The nanobody covered a stretch of β-strands and their adjoining loops on a bacterial DUF1329 domain-containing protein, a surface where hydrophobic side chains lie beside charged and polar ones. Every structure and binding effect described here was computed, and none was measured.

The target sequence: MTRLPVVAFALLTAAAVEPQVLTELPRAANGRPDLSGVWQTLNTAHWNLEPHVSDYPVLLELGAQFAVPPGPGVVVGGEIPYLPEARAERDRRFENRLADDPEGKCYMGGVPRSTYMPYPFQILQNERDIVIYYQFATAFRRIFVDGKEEAPLDSWMGWSNGRWDGDTFVVEVTGLNGLTWLDRAGNYASGNARITERYTPLGPNHLQYEATIEDPTVFSRPWTIRMPLYRIVDEDFRVLEFKCEPYAEEKIYGHLRKPGTEPPAGASSR

The starting nanobody: QVQLQESGGGLVQAGGSLRLSCAASGSISSDDIVGWYRQAPGKQREFVAISWDTFTTSAGSVKGRFTISRDNAKNTVYLQMNSLEPEDTAVYYCNVNTRHGDYWGQGTQVTVSA

Modelled complex:
């Protein structure tokens, strides 16, 4: 804890600063970090992973509803390294986002998007494996610790094999179906993506989350997003059921759209 | 390969009860995730309940009314459905997620009349 008392008295004299306990890390019975609990992000990554300014809603008639908040982005280095054809496809997805974003159709968020949706998720950890229960779309991920099996089928949430690297939990994700978006701005990867997630405890109530995305059919090099995850410390908190209404914006505001641009009907789950 | 077969569906009046069963052709352990999902006509498949290790959870719409359980010795998963309402009408699917794959049953129809 750094003290700067000379400046604080003039600008931001805070309450007394107590010593911070930085080394107390919850441990499971097997000596590994205990990641179990309810977590969330606090950022704008689900709007756009890259740095972004305030923007109008996708339908101007909505006014403040669904307007885009500004954000510094979560991409390490600031830019997603799209190949030229893939960047054009990202731009096309952005232009058509009202109709085309799977989020609006209540599909599962995929990896990594489910982590930074604006809803909590619960990590369940036993002596062997980890399961994650996401409030968004009521999605579940099984993470096979020291798993070596390949994905049997492509799916929205993919296939996750995890390992411990010291106190960092590392997850290799493959077998994605290529239908998810990474955010509301049309950022995407294909079903060829390989995603490496890293969950690093920073203390009892905070994780550093990193996801490195490799997809040589979409990107010129691997790239990383980084953000903190915050524990919800309320012992009575429970992850809620997510009641998704497909095309909720369409039902409320679709009469404001030009004729002939209506989105397709809701899609089935896997 | 695990094959799953649901049974116990049918027609029931509102307020009634049903118990669904899902028989697995292979072993189910506490390490496997077992679950029930449902799909009404024209709607997406939605979560009903899951069990993994000592953890269970259910959808808010069925909380307090539906209970997932399992008998690993019989390789069977159950869904006890009480206080049924017409909105519970759907095809109910059993799911088992193992280290070797994700398996689904063919479904059993539950119809709740007013």
């Amino acid at each position: 804890m750094t003290r700067l008392p000379v400046v604080a008295f003039a600008l931001l004299t805070a309450a007394a600063v107590e010593p911070q306990v930085l080394t107390e890390l919850p441990r499971a019975a097997n000596g590994r970090p205990d990641l179990s609990g309810v977590w969330q992000t606090l950022n704008t990554a689900h709007w756009n992973l890259e740095p972004h300014v305030s923007d109008y809603p996708v339908l101007l008639e909505l006014g403040a509803q669904f307007a885009v908040p500004p954000g510094p982005g979560v991409v390490v280095g600031g830019e997603i390294p799209y190949l030229p054809e893939a960047r054009a496809e990202r731009d096309r997805r952005f232009e058509n986002r009202l109709a085309d974003d799977p989020e609006g159709k209540c599909y599962m968020g995929g990896v990594p998007r489910s982590t930074y949706m604006p809803y909590p998720f619960q990590i369940l950890q036993n002596e062997r494996d980890i399961v994650i229960y996401y409030q968004f779309a009521t999605a579940f991920r099984r993470i096979f610790v020291d798993g070596k099996e390949e994905a049997p089928l492509d799916s929205w949430m993919g296939w996750s094999n995890g390992r411990w690297d010291g106190d960092t939990f590392v997850v290799e994700v493959t077998g994605l179906n290529g239908l998810t978006w990474l955010d509301r701005a049309g950022n995407y990867a294909s079903g060829n993506a390989r995603i490496t997630e890293r969950y690093t405890p920073l203390g009892p109530n905070h994780l550093q989350y990193e996801a490195t995305i490799e997809d040589p059919t979409v990107f010129s090099r691997p790239w990383t997003i980084r953000m903190p995850l915050y524990r919800i410390v309320d012992e009575d908190f429970r992850v809620l059921e997510f009641k998704c209404e497909p095309y909720a914006e369409e039902k409320i505001y679709g009469h404001l759209r030009k004729p002939g641009t209506e989105p397709p009907a809701g899609a089935s789950s896997r | 390969q695990v094959q799953l077969q649901e049974s116990g569906g049918g027609l029931v009046q509102a307020g009634g009860s049903l118990r669904l069963s899902c028989a697995a052709s292979g072993s189910i352990s506490s390490d496997d995730i077992v679950g029930w999902y449902r799909q009404a006509p024209g709607k997406q498949r939605e979560f009903v309940a899951i069990s993994w290790d000592t953890f269970t959870t259910s959808a808010g719409s069925v909380k307090g009314r539906f209970t997932i359980s399992r008998d690993n010795a019989k390789n069977t998963v159950y869904l006890q459905m009480n206080s049924l309402e017409p909105e519970d009408t759907a095809v109910y699917y059993c799911n088992v997620n193992t280290r070797h794959g994700d398996y689904w049953g063919q479904g059993t129809q539950v119809t709740v009349s007013a």

Residues are numbered sequentially along each chain, with no antibody scheme. In the starting model, the binder's CDR2 and framework Phe47 lay against the target's Leu124, Val131, Tyr133 and Phe140, while CDR1 and CDR3 met its charged Arg128, Asp129 and Arg142. Each design was made from, and compared with, the best so far, called the reference. All edits were in the binder.

Introducing His100Lys in CDR3 gave no appreciable shift in predicted binding. The histidine had hydrogen-bonded to the target's Glu149, whereas the lysine found no steady partner, although its charge might have suited a glutamate. That hydrogen bond was apparently dispensable. The starting design remained the reference.

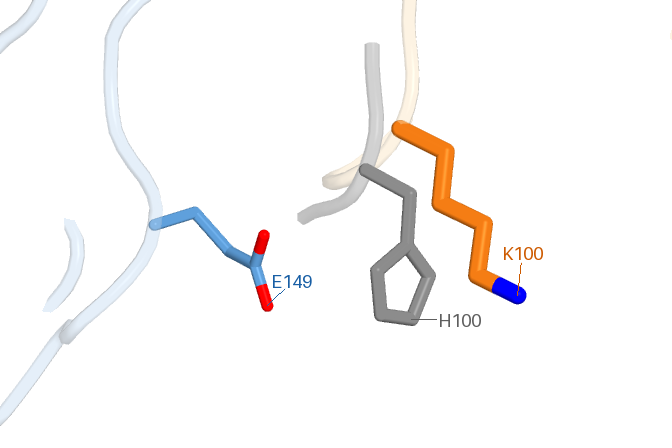
His100Lys beside the target's Glu149, with the old side chain in gray, the new one in orange and target residues in blue. Throughout, dashed lines are the polar contacts of just the one model drawn; the text follows the consensus of the predictions, so the two can differ.

Phe55Tyr, Arg99Ser and Gly101Arg together likely made the nanobody a much looser binder, and were not kept. In CDR2, Tyr55 still lay against the target's Leu124 and added a hydrogen bond to the Gln125 backbone. In CDR3, Ser99 retained contact with target Phe144 but gave up the arginine's salt bridge to Asp129, and Arg101 engaged nothing steadily where glycine had grazed Pro152. The binder's framework also lost its hold on target Phe140 and Glu241, while picking up Tyr133 and Pro246. No single edit could be blamed.

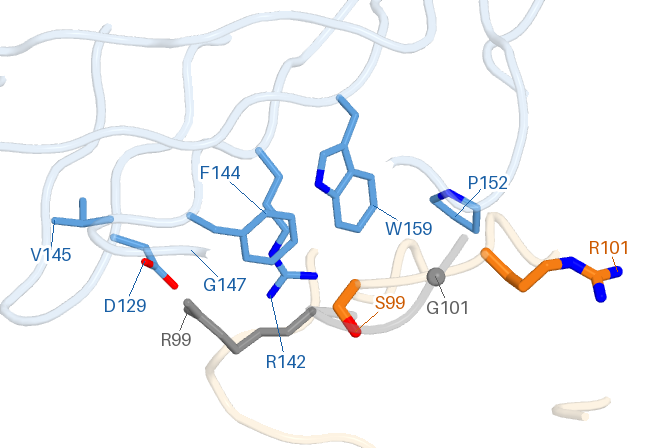
Arg99Ser and Gly101Arg with the target's Asp129, Arg142, Phe144 and Pro152.

The Phe55Asp variant showed far poorer predicted binding and was dropped. The phenylalanine had rested on the target's Leu124, and with aspartate there the binder could not be placed reliably at all. A short, charged side chain is costly to bury against leucine, so this position probably needed a nonpolar face.

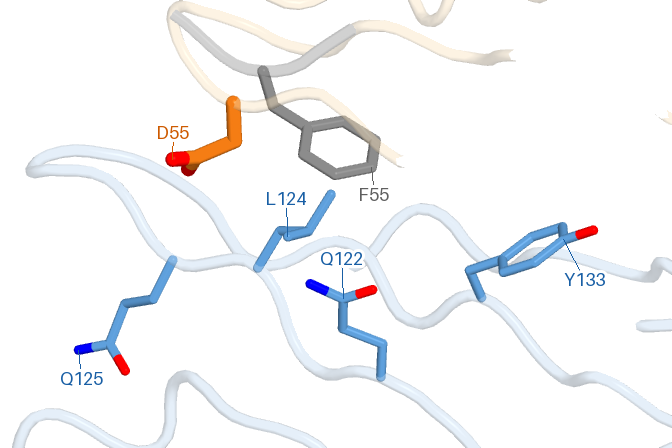
Phe55Asp with the target's Gln122, Leu124, Gln125 and Tyr133.

For Asp102Ile in CDR3, the predicted effect on binding was negligible. The salt bridge to the target's Arg270 disappeared and isoleucine made no lasting contact, while the binder's Asp32 gained a bridge to target Arg142. Either the exchange balanced out, or pairing with Arg270, the last residue of the chain and plausibly mobile, was worth little. The reference stood.

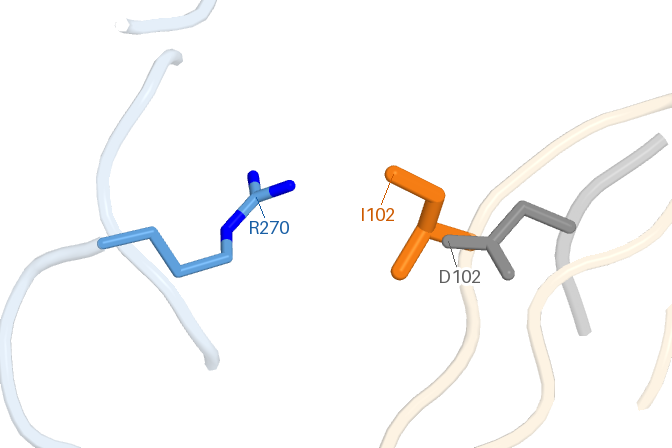
Asp102Ile and the target's Arg270.

Introducing Ile33Leu, Arg99Phe and Asp102Ser brought a steep decline in predicted binding, and the set was discarded. In CDR1, Ile33 had packed against the target's Val131 and Arg142, whereas leucine only brushed Phe140 and Arg142. Phe99 lay against target Phe144 and Gly147 but could not pair with Asp129, and Ser102 lost Arg270. Since removing that last bridge had already been tolerated, suspicion fell on the other two edits, which this design could not separate.

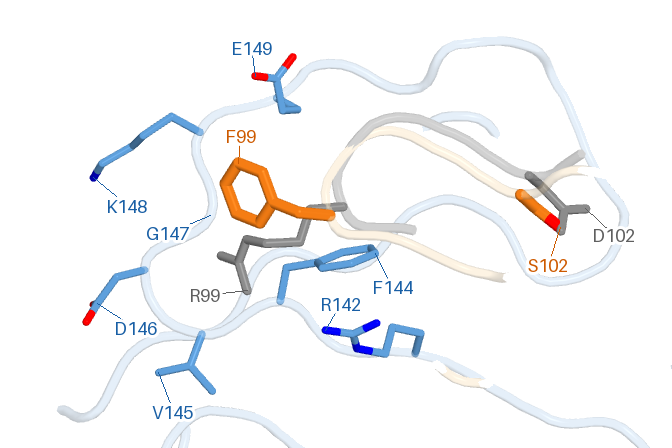
Arg99Phe and Asp102Ser with the target's Arg142, Phe144 and Gly147.

Asp31Gln, Asp32Trp and Arg99Tyr likely made for a far looser binder, so the reference was unchanged. In it, Asp31 formed a salt bridge with the target's Arg128 and a backbone hydrogen bond with Arg142, Asp32 skimmed Arg142, and Arg99 paired with Asp129. The variant had no trustworthy pose. Removing three charges and adding bulk at this polar patch may have been too much, but the individual effects were unknown.

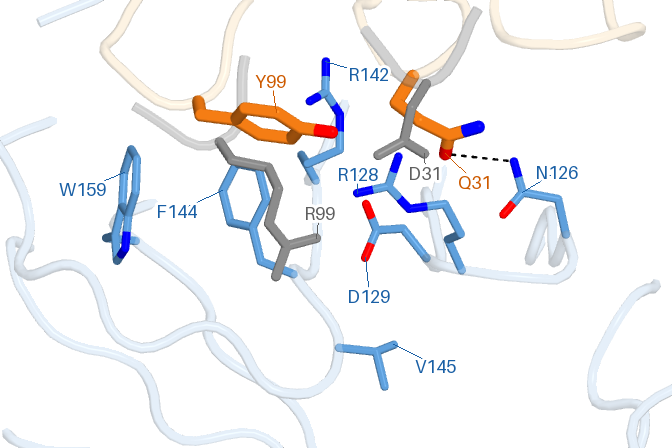
Arg99Tyr and Asp31Gln with the target's Arg128, Asp129, Arg142 and Phe144.

The variant carrying Asp53Glu and Arg99Tyr showed much poorer predicted binding and was set aside. Asp53 in CDR2 had nestled against the target's Asn126 and hydrogen-bonded to it, a fit that an extra methylene could spoil. Tyrosine again removed the positive charge facing target Asp129. With no dependable placement of the binder, either explanation remained possible.

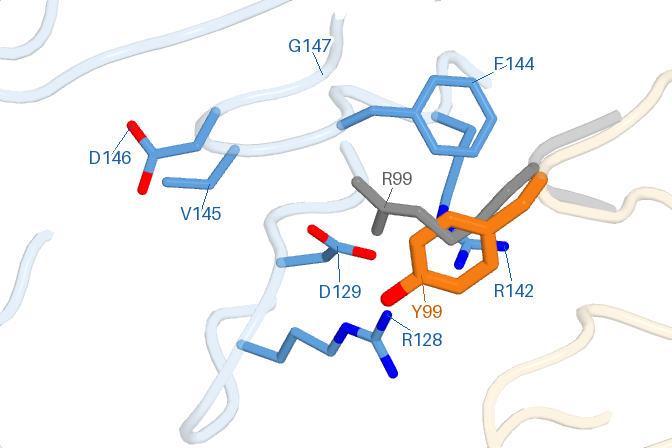
Arg99Tyr, with the variant laid onto the earlier design's pose, near the target's Asp129, Arg142 and Phe144.

Asn97Asp in CDR3 was predicted to be essentially neutral. The asparagine had only skirted the target's Arg142 and Phe144, whereas aspartate made a backbone hydrogen bond with Arg142 and a salt bridge with Arg270. Meanwhile, the binder's Ser61 lost its backbone hydrogen bond with target Glu241. Gaining Arg270 seemed to matter as little as losing it had, and the edit was not adopted.

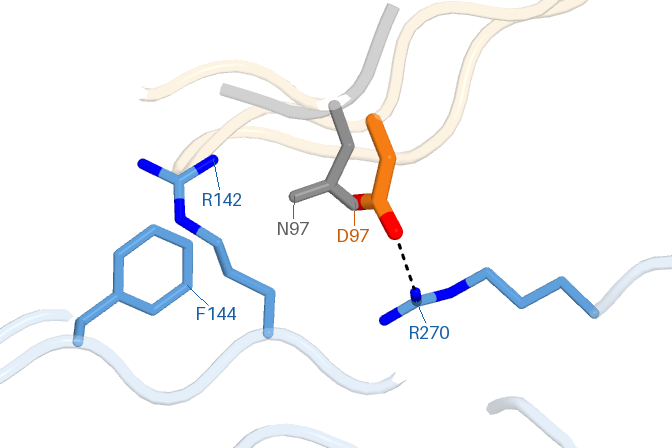
Asn97Asp with the target's Arg142, Phe144 and Arg270.

Introducing Asp31Asn, Phe55Tyr and Arg99Lys improved predicted binding, and this design became the reference. Asp31 had paired with the target's Arg128 but sat close to the like-charged Asp129. Asparagine packed against both, hydrogen-bonded to Asp129 and kept the backbone bond with Arg142, plausibly turning a repulsion into an attraction. Tyr55 preserved the ring on target Leu124 and added a hydrogen bond to Gln122. Lys99 stayed on target Phe144, without the Asp129 salt bridge, so that bridge was not indispensable here. The binder's Ser30 also gained a hydrogen bond to Arg128, while Ser61 let go of Glu241. The credit belonged to the three edits jointly.

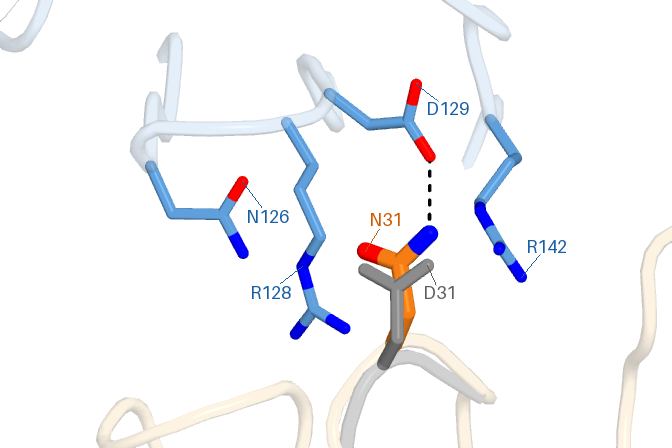
Asp31Asn with the target's Asn126, Arg128, Asp129 and Arg142.

Ile33Leu, now alone, likely made the nanobody a tighter binder, and it joined the reference. Its own contacts did not explain this, since leucine traded packing on the target's Val131 and Arg142 for glancing contact with Phe140 and Arg142. Nearby, the binder's Asn31 gained a hydrogen bond to target Asn126 as Ser30 lost its bond to Arg128, so CDR1 may have settled differently. The earlier setback involving Leu33 probably came from its companion edits or the different background.

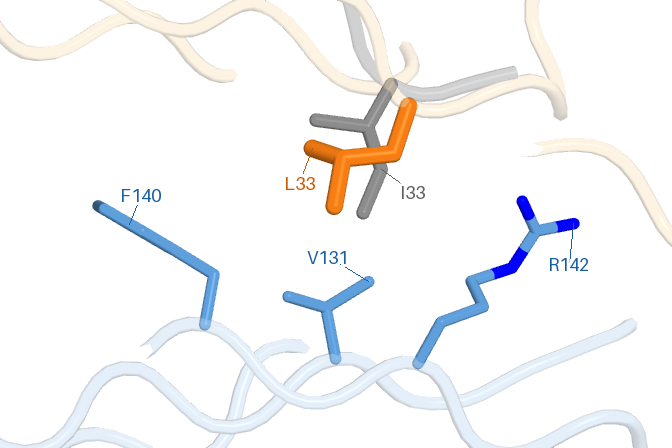
Ile33Leu with the target's Val131, Phe140 and Arg142.

The Ile50Phe variant showed practically unchanged predicted binding and was not retained. Isoleucine at this CDR2 position touched the target's Phe140, and the larger ring reached Leu124 and Tyr133 as well. The binder's Leu33 settled onto Phe140 and Tyr55 bonded to the Gln125 backbone, but Thr57 came off Phe140 and Gly60 lost its backbone bond with Glu241. The added bulk seemed to redistribute contacts without net benefit.

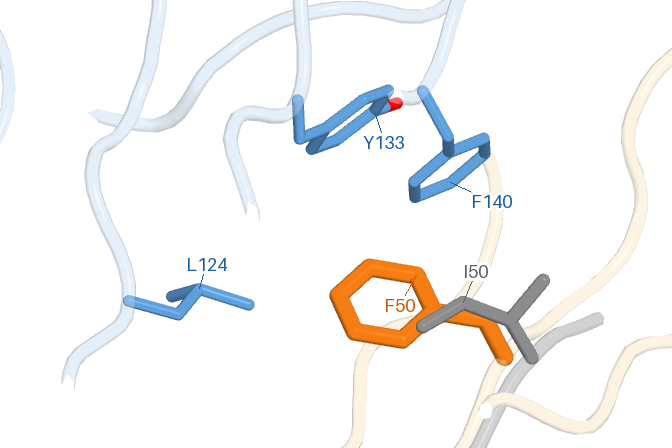
Ile50Phe with the target's Leu124, Tyr133 and Phe140.

The combination of Asp32Asn, Tyr55Gly and Ala59Thr was strongly unfavorable for predicted binding and was rejected. No convincing pose emerged. Asp32 and Ala59 had made only marginal contact with the target's Arg142 and Glu241, respectively, whereas Tyr55 had covered Leu124. Loss of that ring was the likeliest cause, given the result with aspartate, though glycine was not tested alone.

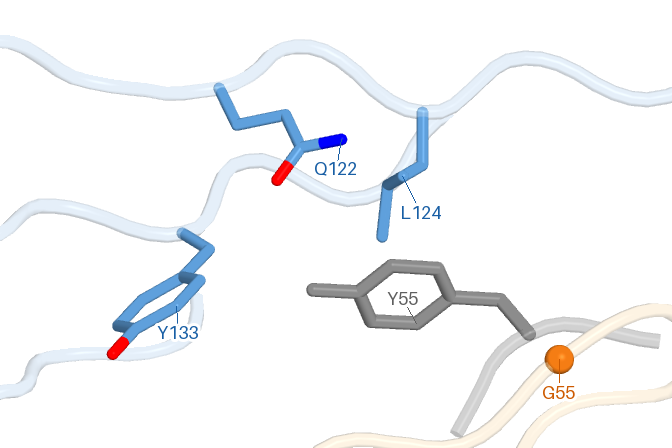
Tyr55Gly, with the variant laid onto the earlier design's pose, near the target's Gln122, Leu124 and Tyr133.

Introducing Thr98Asn and Lys99Arg in CDR3 improved predicted binding, and both entered the reference. Asn98, like threonine, only grazed the target's Phe144 and Trp159, now brushing Arg142 too. Arg99 kept lysine's packing on Phe144, restored the salt bridge with Asp129 and hydrogen-bonded to the Val145 backbone, despite lying near the target's like-charged Arg128. A guanidinium group can serve several acceptors at once, which made arginine the more plausible contributor, although the pair was not separated.

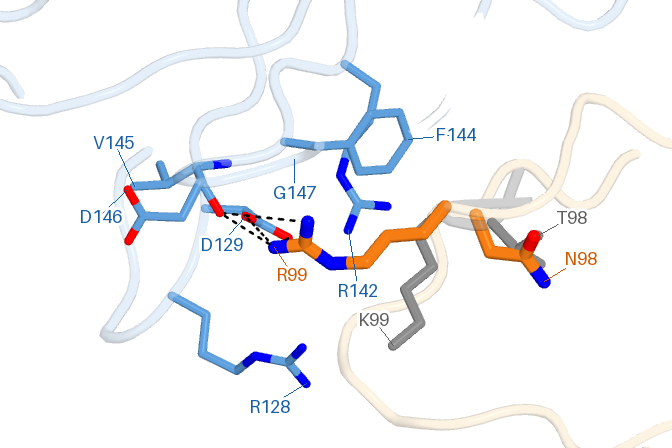
Lys99Arg and Thr98Asn with the target's Arg128, Asp129, Phe144 and Val145.

Ile50Trp, Asn98Leu and His100Val likely made the binder much looser, and none was carried forward. Trp50 reached the target's Leu124 and Tyr133 but left Phe140. Leu98 kept only a faint contact with Arg142, and Val100 lost histidine's light contacts with Glu149, Pro152 and Trp159. The pose shifted: the binder's Phe47 and Thr57 came off target Phe140 and Asp53 lost its hydrogen bond to Asn126, although Leu33 gained Phe140 and Asp32 paired with Arg142. Tryptophan may have overfilled a space that tolerated phenylalanine, but the CDR3 edits could also have contributed.

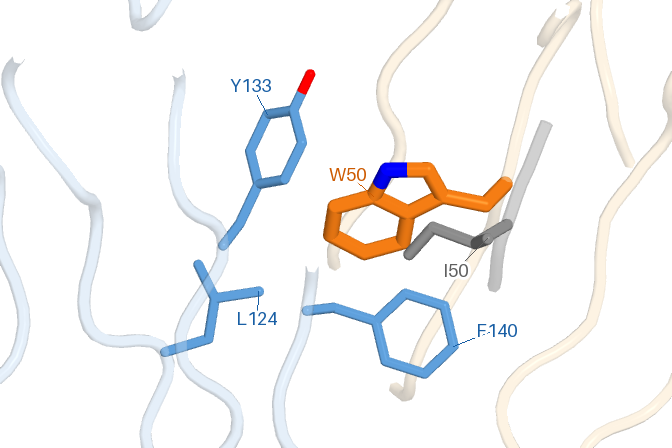
Ile50Trp with the target's Leu124, Tyr133 and Phe140.

The variant with Asn31Gln and Trp52Leu showed far poorer predicted binding and left the reference in place. Asn31 had hydrogen-bonded to the target's Asn126 and Asp129, and Trp52 in CDR2 had spread across Leu124, Gln125, Asn126, Asp129, Ile130 and Val131. The edited binder's position could not be established. Leucine probably could not cover the indole's footprint, and glutamine may have been too long for the asparagine's bonds.

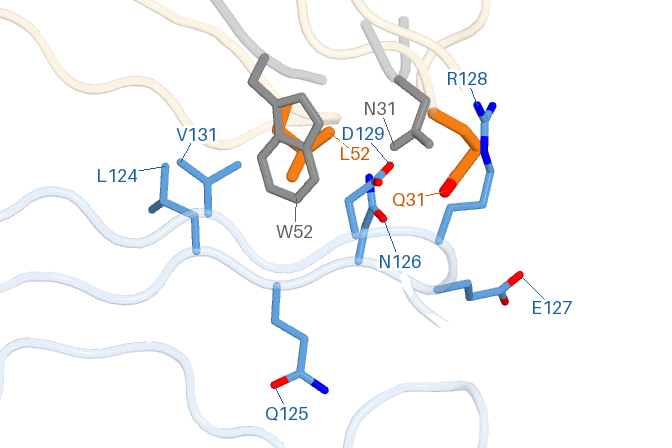
Trp52Leu and Asn31Gln with the target's Leu124, Asn126, Asp129 and Val131.

The best design overall therefore carried Asp31Asn, Ile33Leu, Phe55Tyr and Thr98Asn, with position 99 back to its original arginine. It was predicted to bind far better than the start, through a confidently modelled interface.

Its sequence: QVQLQESGGGLVQAGGSLRLSCAASGSISSNDLVGWYRQAPGKQREFVAISWDTYTTSAGSVKGRFTISRDNAKNTVYLQMNSLEPEDTAVYYCNVNNRHGDYWGQGTQVTVSA

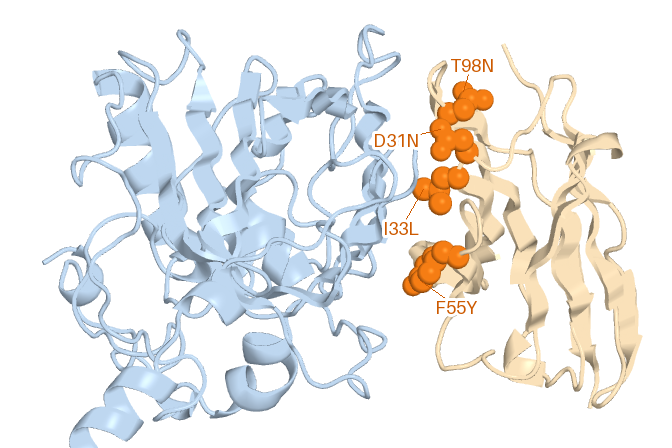
The whole final complex, with the target in pale blue, the binder in pale orange and side chains that differ from the start as orange spheres.

Against this target, the predictions favored nonpolar cover for the strands and well-fitted polar groups at the neighboring loop. On the binder, that meant Trp52 across the target's Leu124 to Val131 region, an aromatic ring at 55 over Leu124, and Phe47, Ile50 and Thr57 around Phe140. Asn31 and Asp53 supplied short hydrogen-bonding side chains at target Asn126, with Asn31 also meeting Asp129. Arg99 linked target Asp129, Phe144 and Val145, with lysine a workable alternative, and leucine was preferred at binder position 33. The framework's Gly60 and Ser61 added backbone bonds with target Glu241.

The clearest thing to avoid was aspartate at binder position 55. Glycine there, uncharged residues at 99, longer side chains at 31 or 53, leucine at 52 and tryptophan at 50 also accompanied large predicted losses, though only in combination with other edits. Making or breaking contacts with the target's Glu149 or Arg270 did little to predicted binding.